User: The target is a PqqD family protein from Nocardioides: MTTYAIADDIAWVSREELDAGGLPVAYVAPLPHGPAVVLEGSACLVWLLVAQGGTLEEIVEEAAELAGLAPSEVAADVEVLLTDLVAMGVVRTQ

The starting binder is a nanobody, numbered sequentially: QVQLVETGGGLVQPGGSLRLSCTASGFTISDHAMTWYRQAPGKQRELVAVIGQSGDRPNYTDSVRGRFTISRDNTKNMVYLQMNSLKPEDTAVYYCNVFLGSSWGQGTQVTVSS

The predicted pose of the binder on its target:
């Protein structure tokens, strides 16, 4: 069973919403000099789920709950994001 | 090149209606959940509405539920937001995006004022 996790040598910080109406955000960068990636809103929340480690199914279920949609309605979006994060080297599979 | 272009904003009186359009290019929306966000002056962007791939049973933030309707037309690669019973608190720049996307268009300004 494939799980996703943050890759080695990645610096990141997240900022949860502190005031009304804002989006959560994560700033993610490969060390020592990689370009930063900014993940906003639901993408930030998916990043936090990856930071806990998880399977595709677990991440999809949580993203669907955040959207208020059935898992099948967001599964492709989660797959695309995870594929992109792996391709950028900030997420790894195990 | 991936682009999202929002149109249809304008100045409207309280109680009025507007229909926003989002045209996607460089990708097809058919495999994506799509969203509308808005950003009022001095505030961060907030989620307004989400529509899944099938278009069944979209979801809305509480402040717009019953007044706004999100819809999609995959054959035209477009997403819409019908906004009825507009209030001054709806004044914002409106953006569409892929549900998990981090690339933003210019947005379209909606101003609700007497």
């Amino acid at each position: 069973m494939t799980t996703y996790a943050i890759a080695d040598d990645i610096a990141w910080v997240s900022r949860e919403e502190l005031d009304a109406g804002g989006l959560p955000v994560a700033y993610v960068a490969p060390l020592p000099h990689g370009p930063a990636v900014v993940l906003e809103g639901s993408a930030c929340l998916v990043w936090l789920l990856v930071a806990q480690g998880g399977t595709l199914e677990e991440i999809v279920e949580e993203a669907a709950e955040l959207a208020g949609l059935a898992p099948s309605e967001v599964a492709a979006d989660v797959e695309v994001l995870l594929t992109d994060l792996v391709a950028m080297g900030v997420v790894r599979t195990q | 090149q991936v682009q999202l272009v929002e149109t249809g904003g304008g100045l409207v009186q309280p109680g009025g209606s507007l229909r926003l359009s989002c045209t996607a290019s460089g990708f097809t929306i058919s495999d994506h959940a799509m969203t509308w966000y808005r950003q009022a002056p001095g505030k961060q962007r907030e989620l307004v509405a989400v529509i899944g791939q099938s278009g069944d049973r979209p979801n809305y933030t509480d402040s717009v539920r019953g007044r706004f309707t999100i819809s999609r037309d995959n054959t035209k690669n477009m997403v819409y937001l019908q906004m009825n019973s507009l209030k001054p608190e709806d004044t914002a720049v409106y953006y569409c995006n892929v549900f998990l996307g981090s690339s933003w268009g210019q947005g379209t300004q909606v101003t609700v004022s007497s």

Reply: All structures and binding outcomes here are computed predictions, untested by experiment.

User: With serine in place of the binder's Asn59, is the mutant a tighter or looser binder?

Reply: Looser, by prediction. Asn59, in CDR2, hydrogen-bonds to the backbone of target Ala67. The mutant has no reliable pose, but serine may be too short to make that bond.

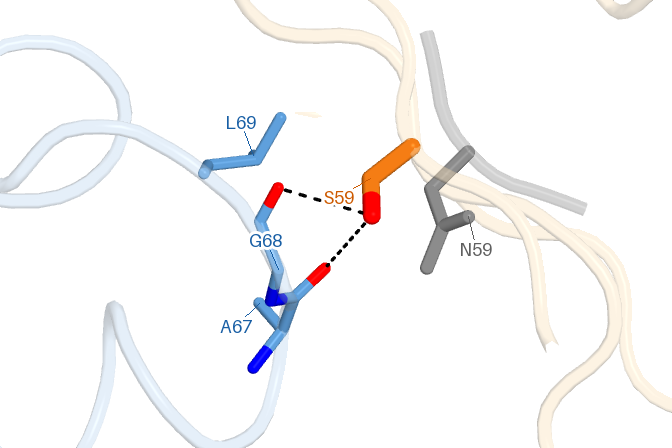
Serine in place of Asn59 near target Ala67, Gly68 and Leu69, with the old side chain gray, the new orange and target residues blue. Dashes in these pictures mark polar contacts in a single prediction; a bond that most other predictions lack is treated as absent in the text.

User: The starting design stays the template, then. Does valine in place of Ile51, with aspartate in place of Ser54 and alanine in place of Leu100, weaken its hold?

Reply: No, the predicted hold is about the same. Asp54 loses serine's hydrogen bonds to target Glu73, Val51 drifts off target Leu69, and Ala100 only grazes the helical patch where leucine nestles in CDR3. New hydrogen bonds, from binder Ala33 to the Glu73 backbone and binder Tyr37 to target Ser42, may compensate. The template stays.

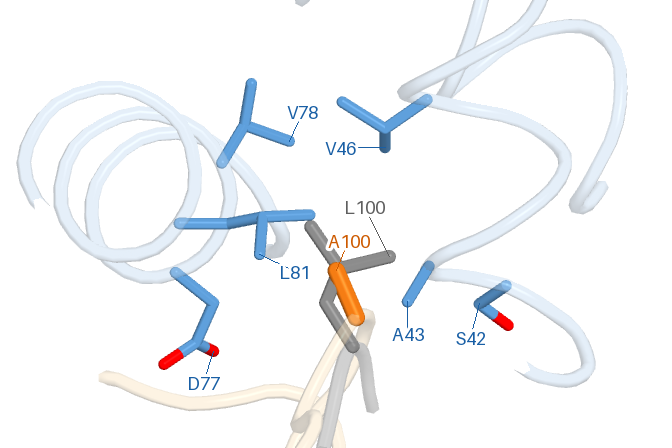
Alanine in place of Leu100 near target Ser42, Val46, Asp77, Val78 and Leu81.

User: Tell me whether isoleucine in place of Val50, proline in place of Gly52 and glutamate in place of Ser54 help or harm.

Reply: They harm predicted binding, leaving no dependable pose. In the template, Val50 rests against target Leu69, Gly52 lies near Leu69 and Glu73, and Ser54 bonds to Glu73. Crowding, a stiffened loop or repulsion between glutamates could each be responsible.

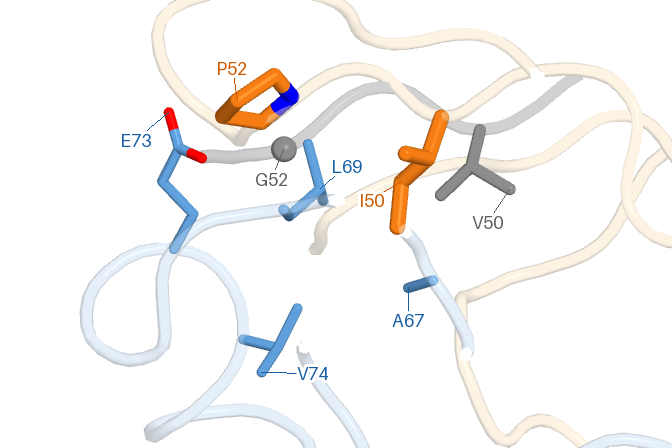
Isoleucine in place of Val50 and proline in place of Gly52 near target Ala67, Leu69, Glu73 and Val74.

User: Does arginine in place of Ala33 leave binding better or worse?

Reply: Worse, as modelled, and the pose becomes uncertain. Ala33, in CDR1, hydrogen-bonds through its backbone to target Asp77. Arginine's charge might suit the acids nearby, but a backbone held so close probably leaves little room for it.

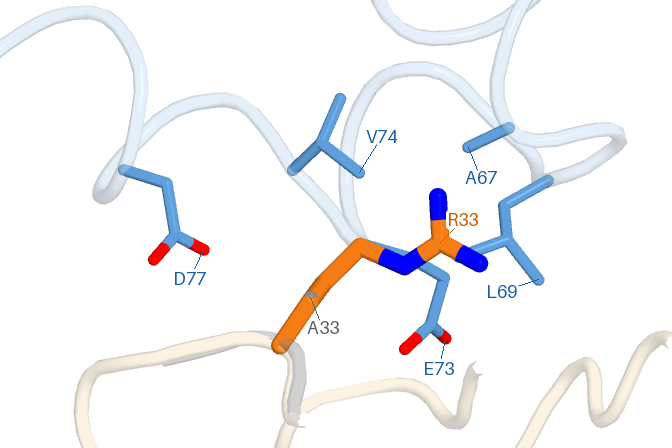
Arginine in place of Ala33, laid onto the template's pose near target Leu69, Glu73, Val74 and Asp77.

User: Is the mutant with isoleucine in place of Ala33 tighter or looser?

Reply: Looser in the prediction, again without a trustworthy pose. A charged and a hydrophobic replacement both fare badly, suggesting that size is what threatens the backbone bond to target Asp77.

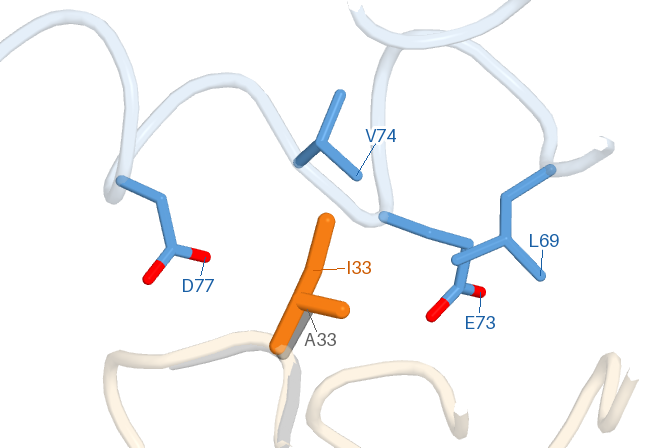
Isoleucine in place of Ala33, laid onto the template's pose near target Leu69, Glu73, Val74 and Asp77.

User: Does arginine in place of Gly52 reduce the hold?

Reply: Yes, the expected hold is reduced, and no clear pose emerges. Gly52 only brushes target Leu69 and Glu73, so its value may lie in the space and flexibility it gives CDR2 to approach Glu73.

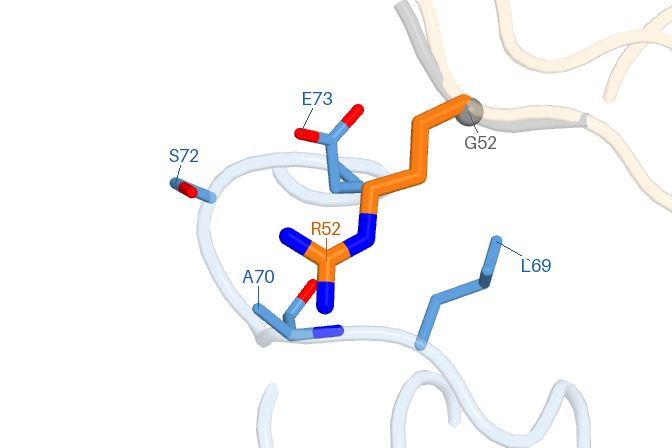
Arginine in place of Gly52, laid onto the template's pose near target Leu69, Ala70, Ser72 and Glu73.

User: Does aspartate in place of Asn59 help or harm?

Reply: It harms predicted binding, with no settled pose. Asparagine's amide can donate a hydrogen bond to the backbone carbonyl of target Ala67, whereas aspartate, though similar in size, cannot. With the serine result, this suggests the position needs both reach and a donor.

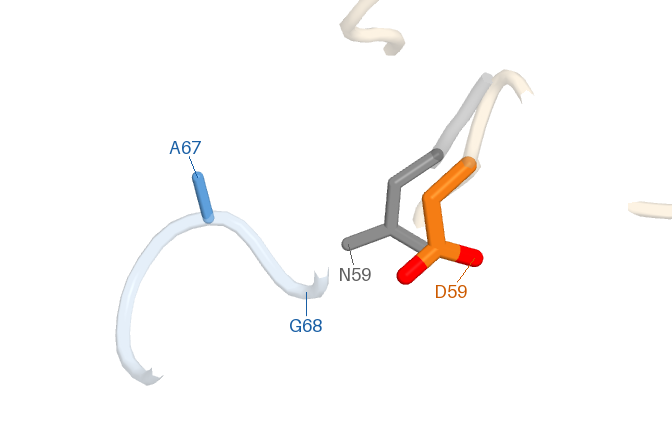
Aspartate in place of Asn59 near target Ala67 and Gly68.

User: Is binding better or worse with serine in place of both Gln53 and Arg57?

Reply: Better, by prediction, so this mutant becomes the template. Ser53 keeps glutamine's backbone bond to target Glu73 and adds one between the two backbones, perhaps because a smaller residue lets CDR2 settle closer. Ser57, like arginine, only skims target Leu69. Elsewhere, binder Ser102 bonds to the backbone of target Glu40, and binder Trp104 replaces Arg45's backbone bond to target Leu23 with packing of its own. Neither mutation can be credited alone.

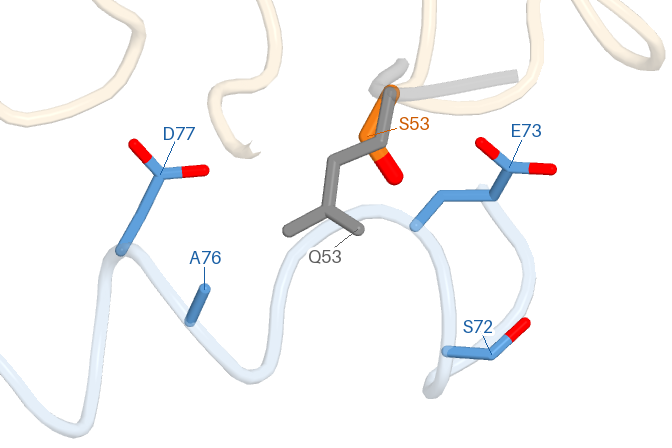
Serine in place of Gln53 near target Ser72, Glu73, Ala76 and Asp77.

User: Relative to that template, is tryptophan in place of Phe99 tighter or looser?

Reply: Far tighter, as computed, and it is carried forward. Phe99, in CDR3, lies against target Ser42, Ala67 and Val74. Tryptophan keeps those contacts, extends to Ala63, Asp77 and Val78, and hydrogen-bonds to Ser42. The larger ring seems to fill this mostly hydrophobic pocket between helices while offering its NH to the serine. Binder Ser53 also gains a bond to the Glu73 backbone, though Ser102 loses its bond to Glu40.

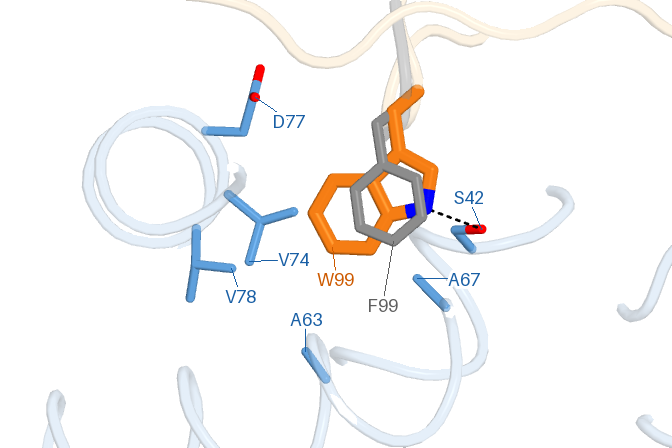
Tryptophan in place of Phe99 among target Ser42, Ala63, Ala67, Val74, Asp77 and Val78.

User: Do serine in place of Gly52, valine in place of Ser53 and asparagine in place of Asp56 weaken the hold?

Reply: Yes, the predicted hold is greatly reduced, with no credible pose. Asn56 removes a negative charge near target Glu73, which seems harmless. Likelier causes are losing Gly52 and the hydroxyl of Ser53, a residue closely bonded to Glu73, but their effects cannot be separated.

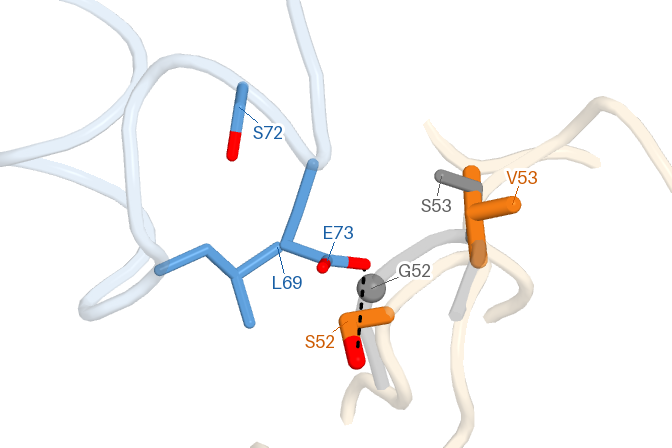
Valine in place of Ser53 and serine in place of Gly52 near target Leu69, Ser72 and Glu73.

User: Do phenylalanine in place of His32, isoleucine in place of Asp56 and valine in place of Trp99 help or harm?

Reply: They harm modelled binding severely, and the pose is unresolved. Phenylalanine cannot make histidine's hydrogen bond to target Asp77, valine is probably too small for tryptophan's pocket, and isoleucine offers no polar partner to target Glu73. All may contribute.

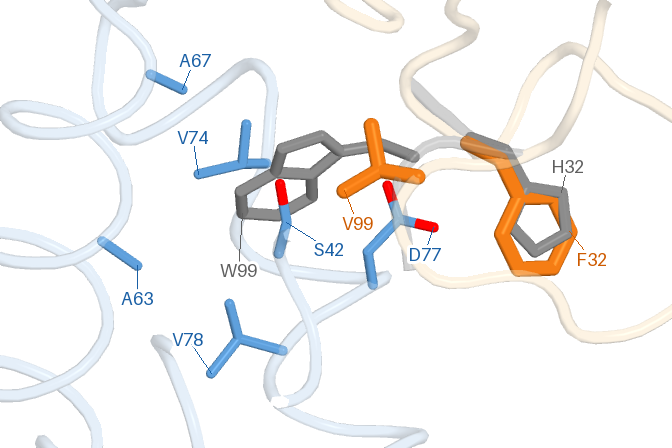
Valine in place of Trp99 and phenylalanine in place of His32, laid onto the template's pose near target Ser42, Ala67, Val74 and Asp77.

User: Is binding better or worse with arginine in place of both Asp56 and Ser57, plus asparagine in place of Ser102?

Reply: Worse, by prediction. Arg56 reverses the charge beside target Glu73 but hardly meets it and forms no salt bridge. Arg57 and Asn102 stay as peripheral as the serines they replace. Binder Ser53 loses its bond to the Glu73 backbone, so the long side chains may be unsettling the loop.

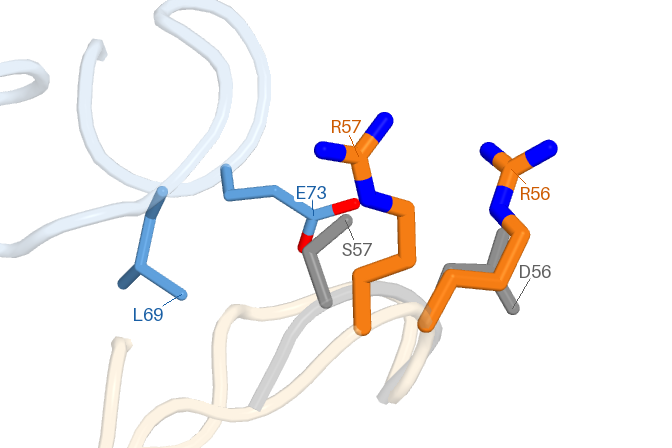
Arginine in place of Asp56 and Ser57 near target Leu69 and Glu73.

User: With serine in place of Gly52 and valine in place of Leu100, is the mutant tighter or looser?

Reply: Much looser, as predicted, with no convincing pose. Leu100 covers target Val46, Val78 and Leu81, which valine may reach less well. Yet an earlier combination tolerates alanine there, so losing Gly52 beside target Glu73 is at least as plausible a cause.

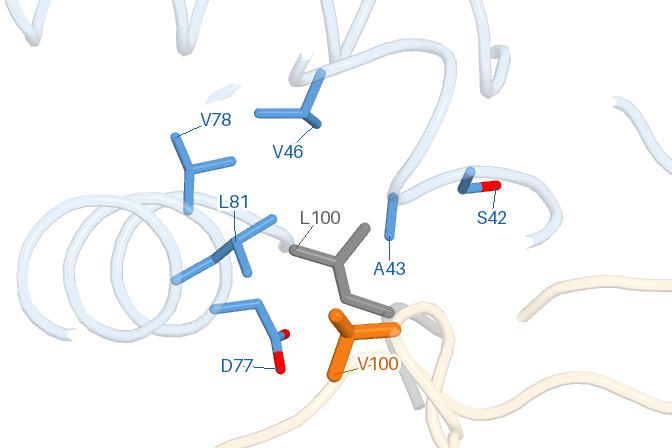
Valine in place of Leu100, laid onto the template's pose near target Ser42, Val46, Val78 and Leu81.

User: Does serine in place of both Asp31 and Asp56, with threonine in place of Pro58, reduce the hold?

Reply: No, the predicted hold becomes firmer, making this the template. Where Asp56 puts like charge beside target Glu73, Ser56 hydrogen-bonds to it through backbone and hydroxyl, and binder Gly55 joins in with its backbone. Ser31 removes an acid near target Asp77, while Thr58 lightly touches target Gly68 and Leu69. Ser56 looks the likeliest contributor, though it is not tested alone.

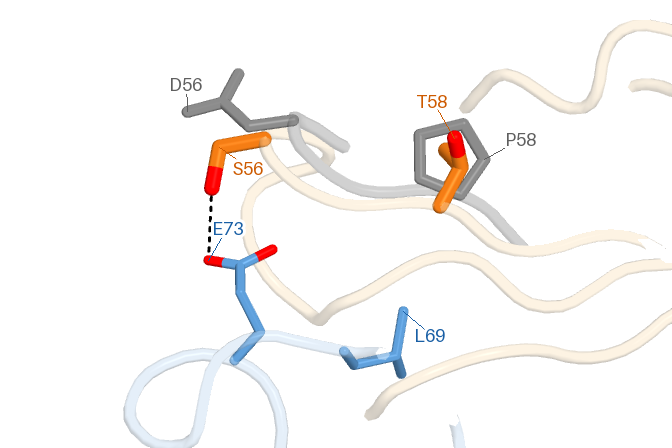
Serine in place of Asp56 and threonine in place of Pro58 near target Leu69 and Glu73.

User: Do glutamine in place of Ser57 and arginine in place of Ser102 help or harm?

Reply: They harm computed binding. In this template, Ser57 leans on target Leu69 and bonds to the backbone of target Ala70. Glutamine keeps the bond but shifts its packing to Ala70 and Glu73. Binder Gly55 and Ser56 lose their backbone bonds to Glu73, suggesting a displaced loop, while Arg102 makes only glancing contacts.

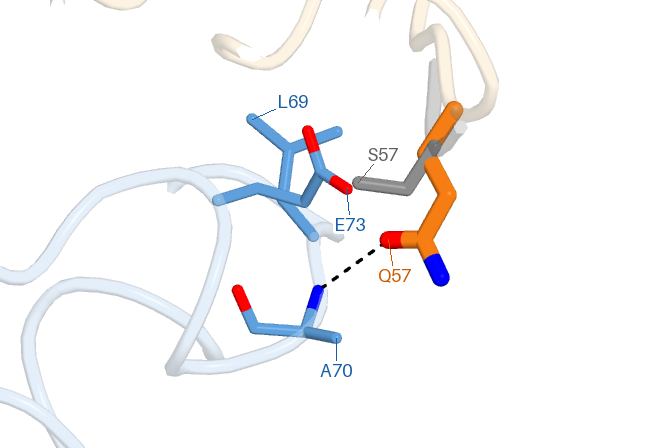
Glutamine in place of Ser57 near target Leu69, Ala70 and Glu73.

User: Is binding better or worse with serine in place of Gly52, isoleucine in place of Val98 and methionine in place of Ser102?

Reply: Far worse, according to the prediction, despite some added contacts. Ser52 bonds to target Glu73, Met102 settles against target Leu39 and Leu81, and Ile98 remains marginal near target Asp77. However, binder Ser53 loses all its bonds to Glu73. Every mutant replacing Gly52 fares poorly, so a side chain there may disturb the loop's fit.

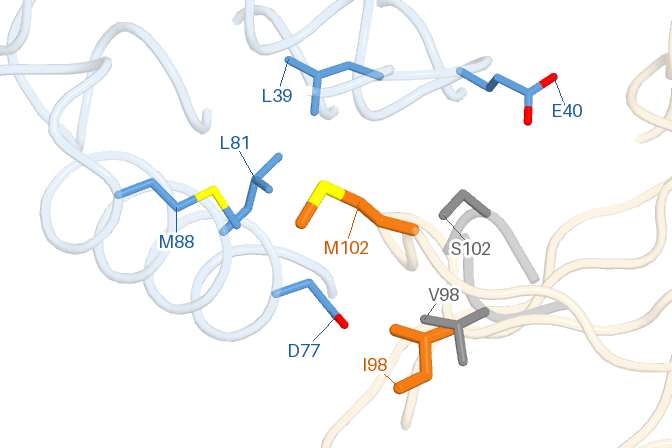
Methionine in place of Ser102 and isoleucine in place of Val98 near target Leu39, Glu40, Asp77 and Leu81.

User: Is the mutant with lysine in place of Ser57 and leucine in place of Asn59 tighter or looser?

Reply: Far looser, as modelled, with no assured pose. Leucine cannot replace asparagine's bond to target Ala67, consistent with the other mutations at 59. Lysine may also be too long for serine's place beside target Leu69 and Ala70.

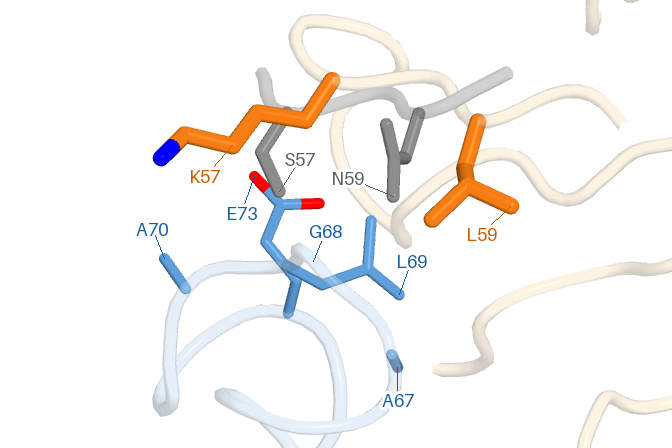
Lysine in place of Ser57 and leucine in place of Asn59 near target Ala67, Gly68, Leu69, Ala70 and Glu73.

User: Which design is best overall?

Reply: The current template, carrying Ser31, Ser53, Ser56, Ser57, Thr58 and Trp99, has a confidently modelled interface and is predicted to bind far better than the start: QVQLVETGGGLVQPGGSLRLSCTASGFTISSHAMTWYRQAPGKQRELVAVIGSSGSSTNYTDSVRGRFTISRDNTKNMVYLQMNSLKPEDTAVYYCNVWLGSSWGQGTQVTVSS

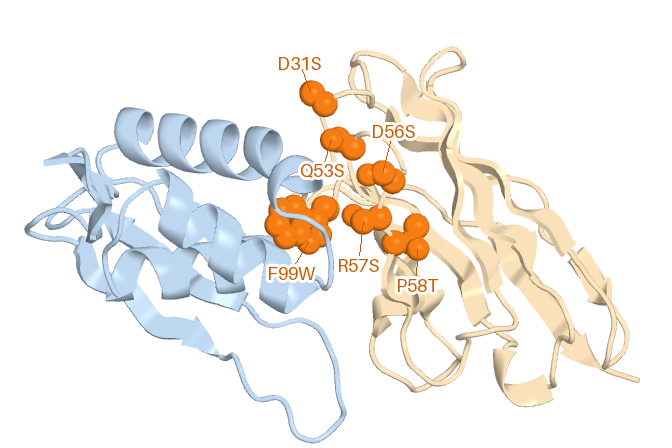
The whole final complex, with the target pale blue, the binder pale orange and side chains that differ from the start as orange spheres.

User: What does this target want from a binder?

Reply: The predictions favor tryptophan at binder position 99, filling the pocket around target Ala63, Ala67, Val74 and Val78 and bonding to Ser42. Leu100 covers the adjoining hydrophobic patch, though its necessity is less clear. They also favor a compact CDR2, with glycine at 52 and small, uncharged residues from 53 to 57, whose backbones and hydroxyls surround target Glu73 and reach Ala70.

Binder Asn59 supplies an amide for the target's Ala67 backbone, while His32 and a small Ala33 engage target Asp77. Binder Val50 meets target Leu69, and framework Tyr37, Gln44 and Trp104 contact the target's Ala20 to Leu23 loop, with Trp104 also bonding to Glu40.

The predictions discourage bulk at 33, any replacement of Gly52 or Asn59, and an acid at 56. Although the target surface is acidic, no mutant adding arginine or lysine improves predicted binding; small hydrogen-bond donors appear to suit it better.